Interviewer: The target is a restriction endonuclease type IV Mrr domain-containing protein from Alteromonadaceae, possibly just one domain of it.

Target sequence: MAALKNEGIEIAEAEIGIKFEEVTKVIFEQLGLAVDEDLGKLINTARDQADILISVSEDDVIIGEAKTCKNGDFAKYSSTSRQVKAYVNRCENAGKRVAQVLIVAPSFSDDFVESAEMDTEVNISLLEAAGLKLILDAFNSRIHPKFSAKLFTKGGLLKAGLIAKNI

Starting minibinder: QSIEDYIIELLVSYVRFFLKRRGVSKKKIKKGAKKFRRELKRAFKENGYVTIKMFRSKLNKVLKYLRN

Backbone model:
Amino acid sequence: MAALKNEGIEIAEAEIGIKFEEVTKVIFEQLGLAVDEDLGKLINTARDQADILISVSEDDVIIGEAKTCKNGDFAKYSSTSRQVKAYVNRCENAGKRVAQVLIVAPSFSDDFVESAEMDTEVNISLLEAAGLKLILDAFNSRIHPKFSAKLFTKGGLLKAGLIAKNI
Amino acid sequence: QSIEDYIIELLVSYVRFFLKRRGVSKKKIKKGAKKFRRELKRAFKENGYVTIKMFRSKLNKVLKYLRN
């Protein structure tokens, strides 16, 4: 929770309700992923910001988006697709290559999964929140876990059990 | 499951790891995580959210509980 403790003005941050995207970001950091706060500030110009930018190498990034909705499965593919493609363009203009877009949500509609699998313009992987928990618990059970951002690059709805098994 | 339930379970997983790194026994981790989960659920029910300040307060309470 060090990142949550020191982000922005501590008093104001401490009184804001904890959001799903903030927990997701902390979990990625706990998995050993290099969250790039400076690149995020560079490319985020709107209220609806890209949640998580993960440096894979000097020039390669993964865009992580944590999505929720009030009711049911997350299903807003068209708006999400436009949003993440805009972030990809901004990252590329900043000299980065986007290796993957990773979307995390409690659940996804079947139509959302199918649309993400059919997208030819960006590589999209989907991870359910319960899958993220499974991966985190597996990571924490090991003395020297070998987690790699490459495990998120298969595309489509990720098989969290298989990922957890390989780390 | 609600979004709050996912937030709670991810935070509980974080706390279990935090306790493990501090050398807390497996039995005490289970006991502490159970207490922590209950306290987060209560906070969400009463307030509709959990702040970072509330999270830190609940974690400190669990640490005191397990020290005794």
């Amino acid at each position: 929770m060090a990142a949550l403790k020191n982000e922005g003005i501590e008093i104001a941050e401490a009184e804001i309700g904890i959001k799903f995207e903030e927990v997701t970001k902390v979990i990625f950091e706990q998995l050993g992923l290099a969250v790039d706060e400076d690149l995020g500030k560079l490319i985020n110009t709107a209220r609806d910001q890209a949640d998580i930018l993960i440096s894979v190498s000097e020039d390669d990034v993964i865009i992580g988006e944590a999505k929720t909705c009030k009711n049911g499965d997350f299903a807003k593919y068209s708006s999400t697709s436009r949003q993440v493609k805009a972030y990809v363009n901004r990252c590329e203009n900043a000299g980065k290559r986007v290796a993957q877009v990773l979307i995390v949500a409690p659940s996804f509609s079947d139509d959302f999964v199918e649309s993400a699998e059919m997208d030819t313009e960006v590589n999209i992987s989907l991870l359910e929140a319960a899958g993220l928990k499974l991966i985190l618990d597996a990571f924490n059970s090991r003395i020297h876990p070998k987690f790699s951002a490459k495990l998120f690059t298969k595309g489509g709805l990720l098989k969290a059990g298989l990922i957890a098994k390989n780390i | 499951q609600s979004i709050e339930d996912y937030i709670i379970e991810l935070l509980v997983s974080y706390v279990r790891f935090f306790l493990k790194r501090r050398g807390v026994s497996k039995k005490k981790i289970k006991k502490g995580a159970k207490k922590f989960r209950r306290e987060l659920k209560r906070a969400f029910k009463e307030n509709g959210y959990v702040t970072i300040k509330m999270f830190r307060s609940k974690l400190n309470k669990v640490l005191k509980y397990l020290r005794n």

Where do they meet?

Designer: The binder's first helix lies along target helices bearing hydrophobic Phe20, Val23, Val26 and Leu136, and polar Gln30, Lys133, Asp137 and Asn140. A binder loop and the start of its third helix meet the target's backbone around Ala14 and Ile18. All structures and outcomes here are computed predictions, with nothing measured in an assay.

Interviewer: What does I7Q+Y49F do? Binder Ile7 packs against target Phe20, and binder Tyr49 against target Gly17.

Designer: It ranks worse than the start, and the model cannot place it reliably. Polar glutamine may be a poor partner for the Phe20 ring, though the lost tyrosine hydroxyl could also matter.

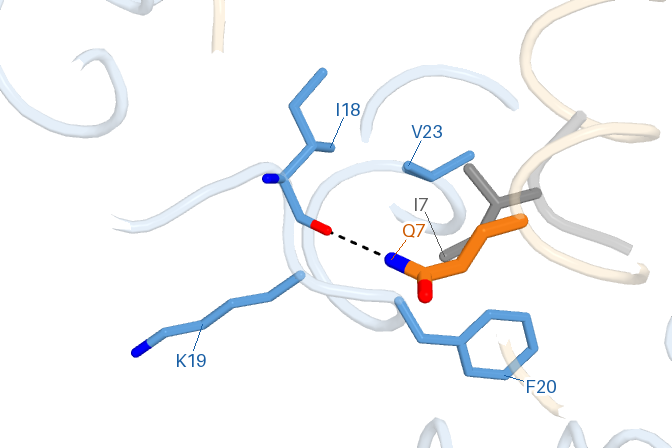
I7Q near target Ile18, Phe20 and Val23, with the old side chain gray, the new one orange and target residues blue. Dashes in these pictures mark polar contacts in a single prediction; only those that persist from model to model count as bonds in the text.

Interviewer: And K20Q+F55D? Binder Lys20 hydrogen-bonds to the target's Asn140 backbone, while binder Phe55 grazes target Ile18.

Designer: A predicted loss, with no dependable pose, so the starting design stays. Glutamine may not reach as far as lysine, and aspartate puts charge beside a hydrophobic residue.

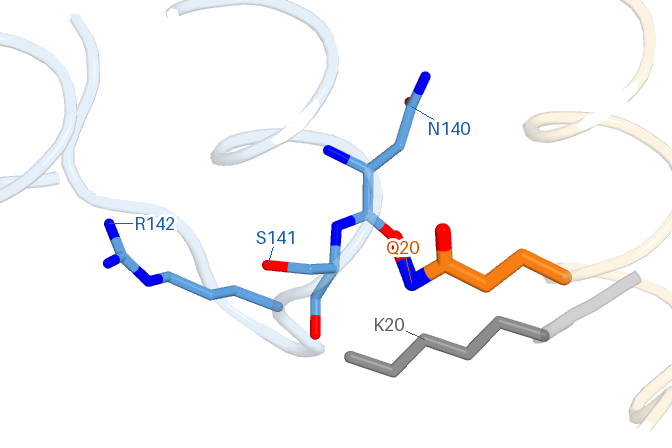
K20Q near target Asn140, Ser141 and Arg142.

Interviewer: In Y14L+F17S, binder Tyr14 starts against target Val26 and Gln30, and binder Phe17 against target Gln30 and Asn140. What happens?

Designer: This comes out ahead in the prediction and becomes the working design. Leu14 keeps the tyrosine's partners and adds target Ile27 and Leu136, while Ser17 hydrogen-bonds to Gln30 and Asn140. Binder Glu9 gains a salt bridge to target Lys133 and binder Leu10 reaches target Phe20, although binder Lys53 loses a backbone bond to target Ala14. Smaller side chains probably let the helix settle, with leucine in the hydrophobic patch and serine between two amides.

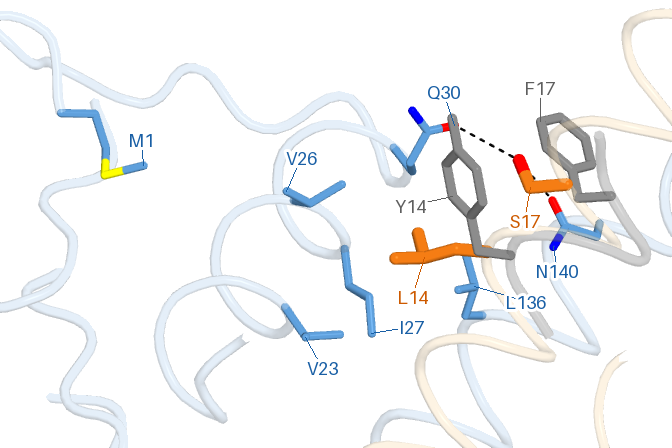
Y14L+F17S near target Val26, Ile27, Gln30, Leu136 and Asn140.

Interviewer: What about I3L+S17D? Binder Ile3 touches target Phe20 and Thr68, and Ser17 has those two hydrogen bonds.

Designer: Predicted affinity decreases sharply, and the placement is uncertain. I suspect aspartate, which adds charge and cannot donate a hydrogen bond as serine does, but the pair doesn't isolate it.

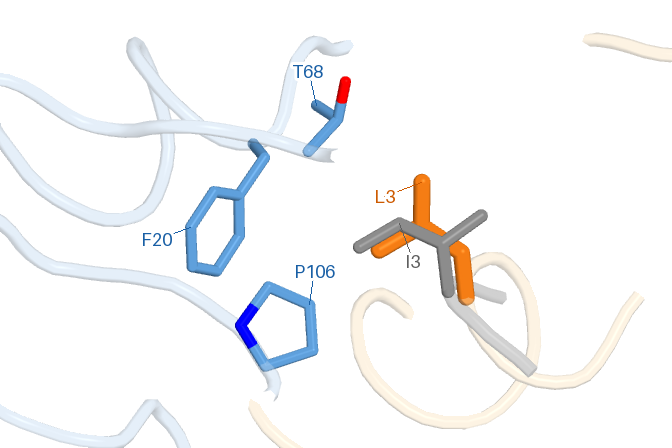
I3L near target Phe20, Thr68 and Pro106.

Interviewer: How does R16E+I52K fare? Binder Arg16 forms a salt bridge with target Asp137, and binder Ile52 rests on target Ile18.

Designer: It is more likely to bind, by the model, and both substitutions carry forward. Lys52 still packs against Ile18, presumably through its hydrocarbon stem. Glu16 trades the salt bridge for a like charge near Asp137, so the contacts don't explain the gain.

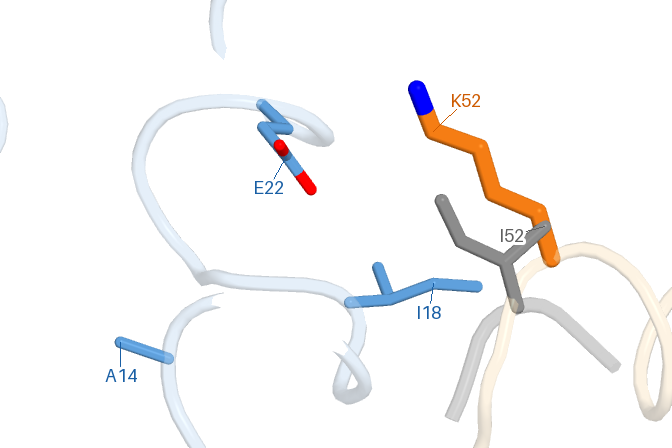
I52K near target Ala14, Ile18 and Glu22.

Interviewer: And Y6M+L10W? Binder Tyr6 covers target Pro106 and Ala129, and binder Leu10 sits among target Phe20, Val23, Ile27 and Lys133.

Designer: A large predicted loss, with no trustworthy pose. Tryptophan may be too bulky for that enclosed spot, and methionine removes a ring from against the proline.

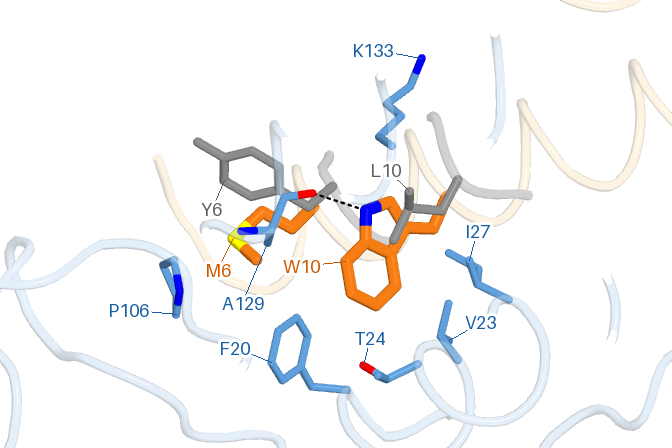
Y6M+L10W near target Phe20, Val23, Ile27, Pro106, Ala129 and Lys133.

Interviewer: What of L11F+V50I? Binder Leu11 touches target Val23, and binder Val50 bonds backbone to backbone with target Ile18.

Designer: It ranks far worse, and the model finds no convincing arrangement. Both side chains grow, so either might crowd the interface or the binder's own core.

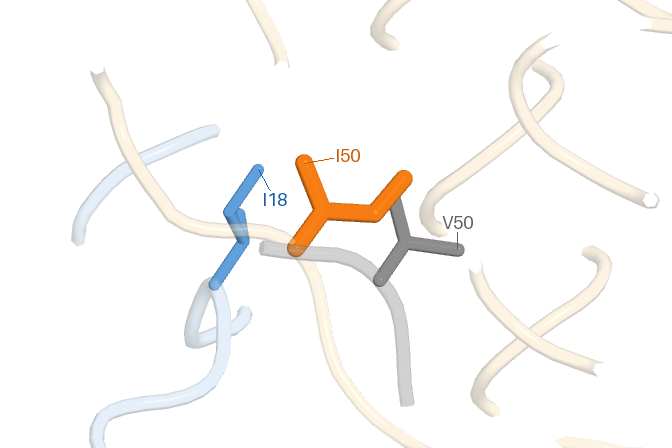
V50I near target Ile18.

Interviewer: Take I3V+E9D+K20L+F55A. On the target, Ile3 touches Phe20, Thr68 and Pro106, Glu9 pairs with Lys133, Lys20 bonds to the Asn140 and Arg142 backbone, and Phe55 packs against Ile18.

Designer: That comes out behind in the prediction. Val3 keeps only Thr68, Asp9 touches Lys133 without the salt bridge, and Leu20 and Ala55 merely brush Asn140 and Ile18. Shorter reach at several places probably adds up.

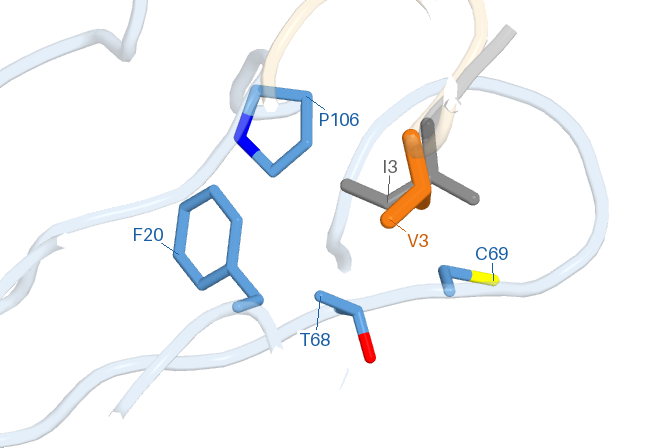
I3V near target Phe20, Thr68 and Pro106.

Interviewer: What happens with Y6M+T51F? Tyr6 is still on target Pro106 and Ala129, and binder Thr51 lies against target Ile16.

Designer: The design is much less likely to bind, by the model. Met6 keeps both partners, but Phe51 finds no lasting contact and the pose shifts. Binder Ile3 leaves target Phe20 and Thr68, and Glu9 loses its salt bridge. Both designs with Met6 fall far behind, which casts suspicion on it without isolating it.

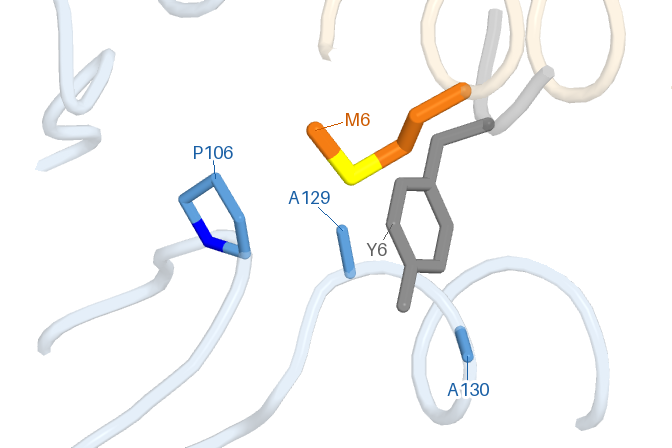
Y6M near target Pro106, Ala129 and Ala130.

Interviewer: And I3L+K52H? In the working design, Ile3 touches target Phe20, Thr68 and Pro106, and Lys52 touches target Ile18.

Designer: Predicted affinity increases, making this the working design. Leu3 keeps Phe20 and Thr68, His52 stays on Ile18, and binder Leu10 gains target Leu132, perhaps through a subtle reseating of the helix. Leucine's acceptance here points further to Asp17 as the trouble in I3L+S17D.

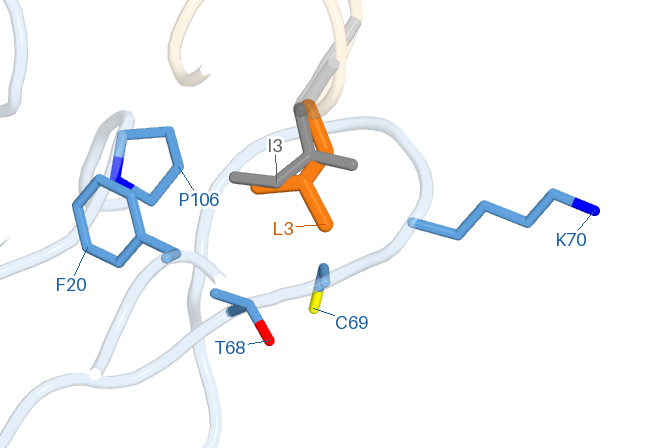
I3L near target Phe20, Thr68, Lys70 and Pro106.

Interviewer: What about E9L+E16P? Binder Glu9 has its salt bridge to target Lys133, and binder Glu16 sits near target Asp137.

Designer: It falls far behind in the prediction. Leu9 touches Lys133 but cannot pair with its charge, and Pro16 holds no contact. The pose moves, costing binder Ser13, Ser17 and Lys20 hydrogen bonds to target Lys133 and Asn140. Proline, lacking a backbone NH, probably distorts the helix that carries them.

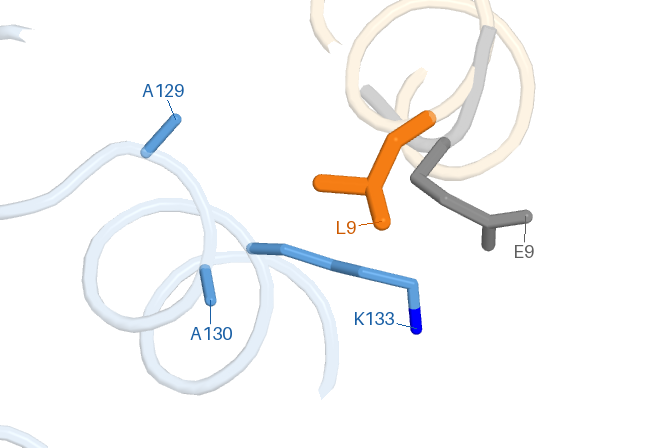
E9L near target Ala129, Ala130 and Lys133.

Interviewer: How about Y6H+F18D+R37Q+R56E? Tyr6 covers target Pro106 and Ala129, binder Arg37 is near the like-charged target Lys133, and binder Phe18 and Arg56 make no stable target contact.

Designer: A predicted gain, and all four join the working design. His6 keeps a ring on both partners, while the other three hold no target contact. Binder Ser17 bonds to target Gln30 again, though binder Arg21 loses its bond there and Glu9 its salt bridge. Relieving repulsion near Lys133 may help, but no single substitution can take the credit.

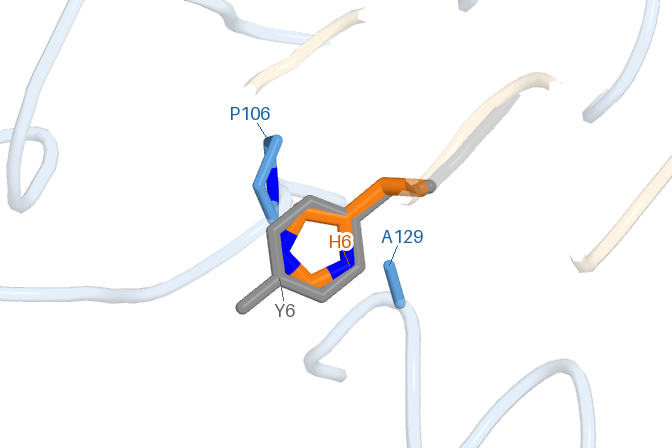
Y6H near target Pro106 and Ala129.

Interviewer: And L10F+V15I? Leu10 now touches target Phe20, Val23, Ile27, Leu132 and Lys133, while binder Val15 has no regular target partner.

Designer: Predicted affinity drops steeply. Phe10 keeps those neighbours and adds target Ala129, and Ile15 remains out of contact. Yet the pose shifts and Ser17 loses its bond to Gln30. The larger ring may wedge the helix out of place, so touching more need not mean fitting better.

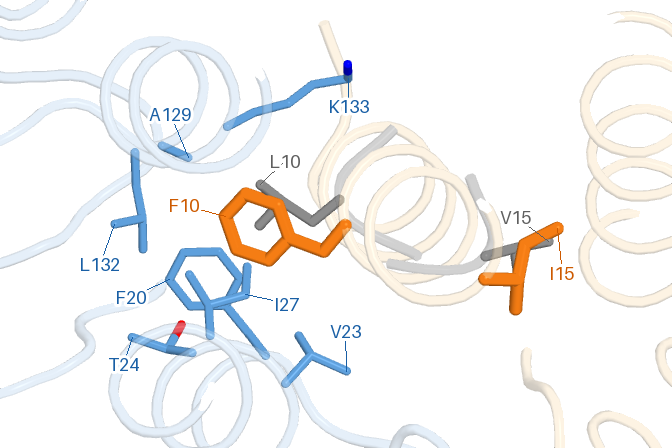
L10F+V15I near target Phe20, Val23, Ile27, Ala129, Leu132 and Lys133.

Interviewer: What does E9D+H52K do? Glu9 lies against target Lys133, and His52 now packs against target Ile18 and Glu22, hydrogen-bonding to the latter.

Designer: It ranks about level, so the working design stays. Asp9 still touches Lys133, Lys52 keeps only Ile18, and binder Tyr49 loses its contact with target Ile16. The bond to Glu22 therefore looks dispensable, unless the two substitutions offset each other.

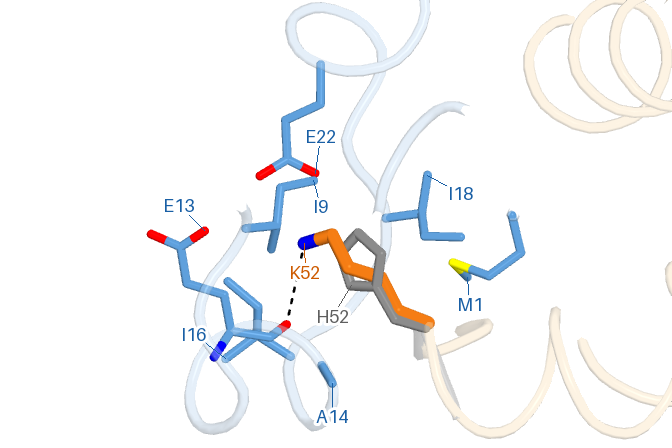
H52K near target Ile16, Ile18 and Glu22.

Interviewer: What of L11R+L14I? Binder Leu11 rests on target Val23, and binder Leu14 among target Val26, Ile27, Gln30 and Leu136.

Designer: A heavy predicted loss, without a reliable pose. Arginine brings charge to a hydrophobic contact, and isoleucine branches nearer the backbone than leucine, so it may fit its pocket poorly.

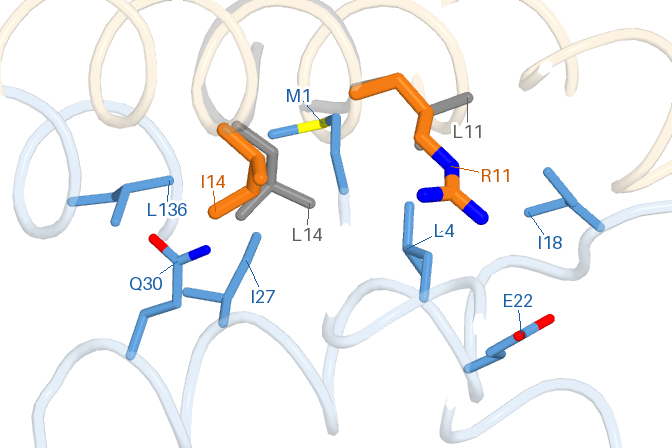
L11R+L14I laid onto the earlier design's pose, near target Ile18, Glu22, Ile27, Gln30 and Leu136.

Interviewer: And E9I+L10A+S13Q+L14F? Glu9 touches target Lys133, binder Ser13 hydrogen-bonds to target Lys133 and Asp137, and the two leucines fill their hydrophobic sites.

Designer: The model makes it far less likely to bind and cannot settle its position. Alanine probably leaves a cavity, while glutamine and phenylalanine add bulk where the helix lies close. The individual effects can't be separated.

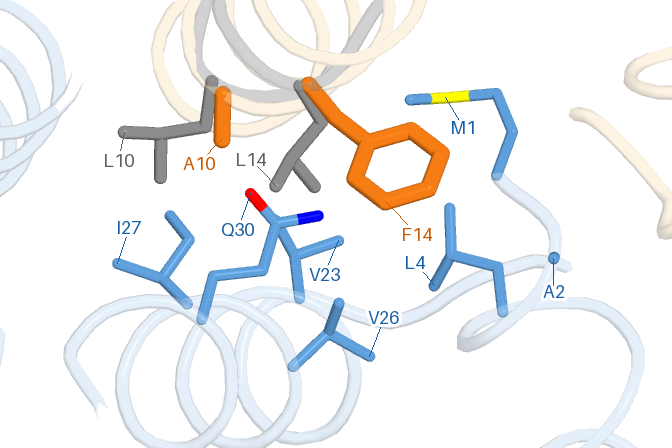
L10A+L14F laid onto the earlier design's pose, near target Val23, Val26, Ile27 and Gln30.

Interviewer: How does S13E+S17T+R21L+Y49V fare? On the target, Ser13 bonds to Lys133 and Asp137, Ser17 bonds to Gln30 and Asn140, Arg21 skims Gln30, and Tyr49 packs against Ile16.

Designer: It ranks much worse, with its placement unresolved. Glutamate could repel Asp137, threonine's extra methyl could crowd the amides, and valine may fall short of Ile16.

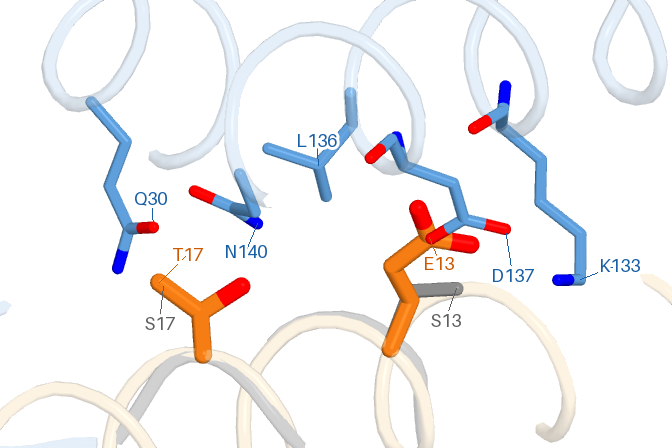
S13E+S17T laid onto the earlier design's pose, near target Gln30, Lys133, Asp137 and Asn140.

Interviewer: And L10Q+D18E+F55H+E56R? Leu10 occupies its pocket and Phe55 touches target Ile18, while binder Asp18 and Glu56 have no consistent target contact.

Designer: It comes out far behind in the prediction, with no credible pose. Burying glutamine's amide among hydrophobic residues is the likeliest cost, though histidine may also serve Ile18 less well.

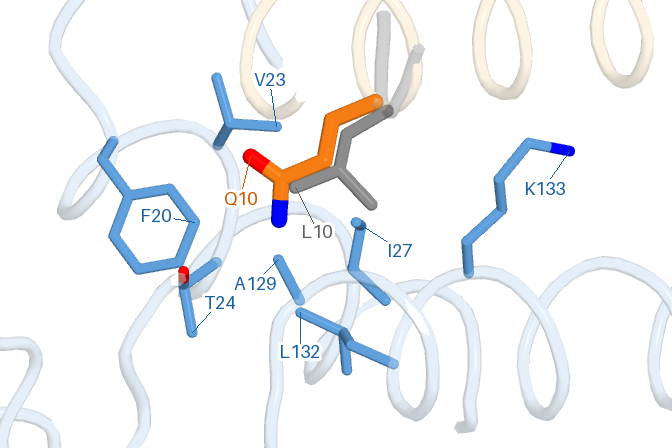
L10Q laid onto the earlier design's pose, near target Phe20, Val23, Ile27, Leu132 and Lys133.

Interviewer: Which design is best overall?

Designer: The one carrying I3L+Y6H+Y14L+R16E+F17S+F18D+R37Q+I52H+R56E relative to the start. It ranks far better than the starting design, and its predicted interface is confident.

Its sequence: QSLEDHIIELLVSLVESDLKRRGVSKKKIKKGAKKFQRELKRAFKENGYVTHKMFESKLNKVLKYLRN

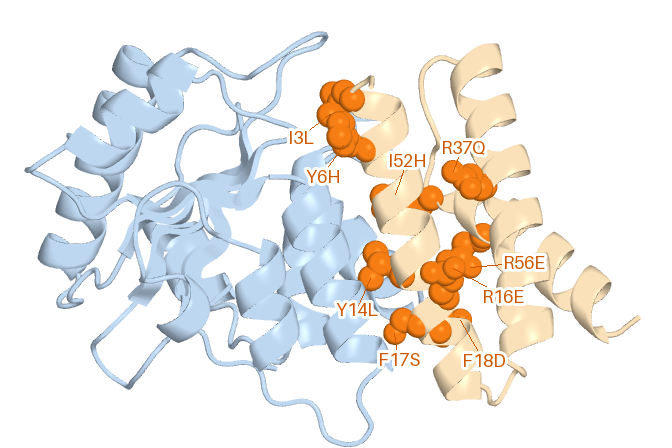
The whole final complex, with the target pale blue, the binder pale orange and side chains that differ from the start as orange spheres.

Interviewer: So what does this target want from a binder?

Designer: The predictions favor a helix with medium-sized aliphatic side chains at binder positions 3, 7, 10, 11 and 14, along the target's hydrophobic stretch from Phe20 to Ile27 and across to Leu132 and Leu136. Leu10 looks especially particular, since every design with a larger, smaller or polar residue there ranks far worse.

They also favor a ring at binder position 6 against target Pro106, serines at 13 and 17 for the polar patch of target Gln30, Lys133, Asp137 and Asn140, and lysine at 20 to reach the target's backbone. Binder Val50 supplies a backbone bond to target Ile18, with Tyr49, Thr51 and Phe55 packing nearby, while position 52 accepts histidine or lysine. The salt bridges from binder positions 9 and 16 appear expendable.

The predictions argue against extra bulk, charge or polar groups in the hydrophobic stretch, acids in place of the serines, and proline within the helix. Since substitutions always come in groups, each single-position preference remains an inference.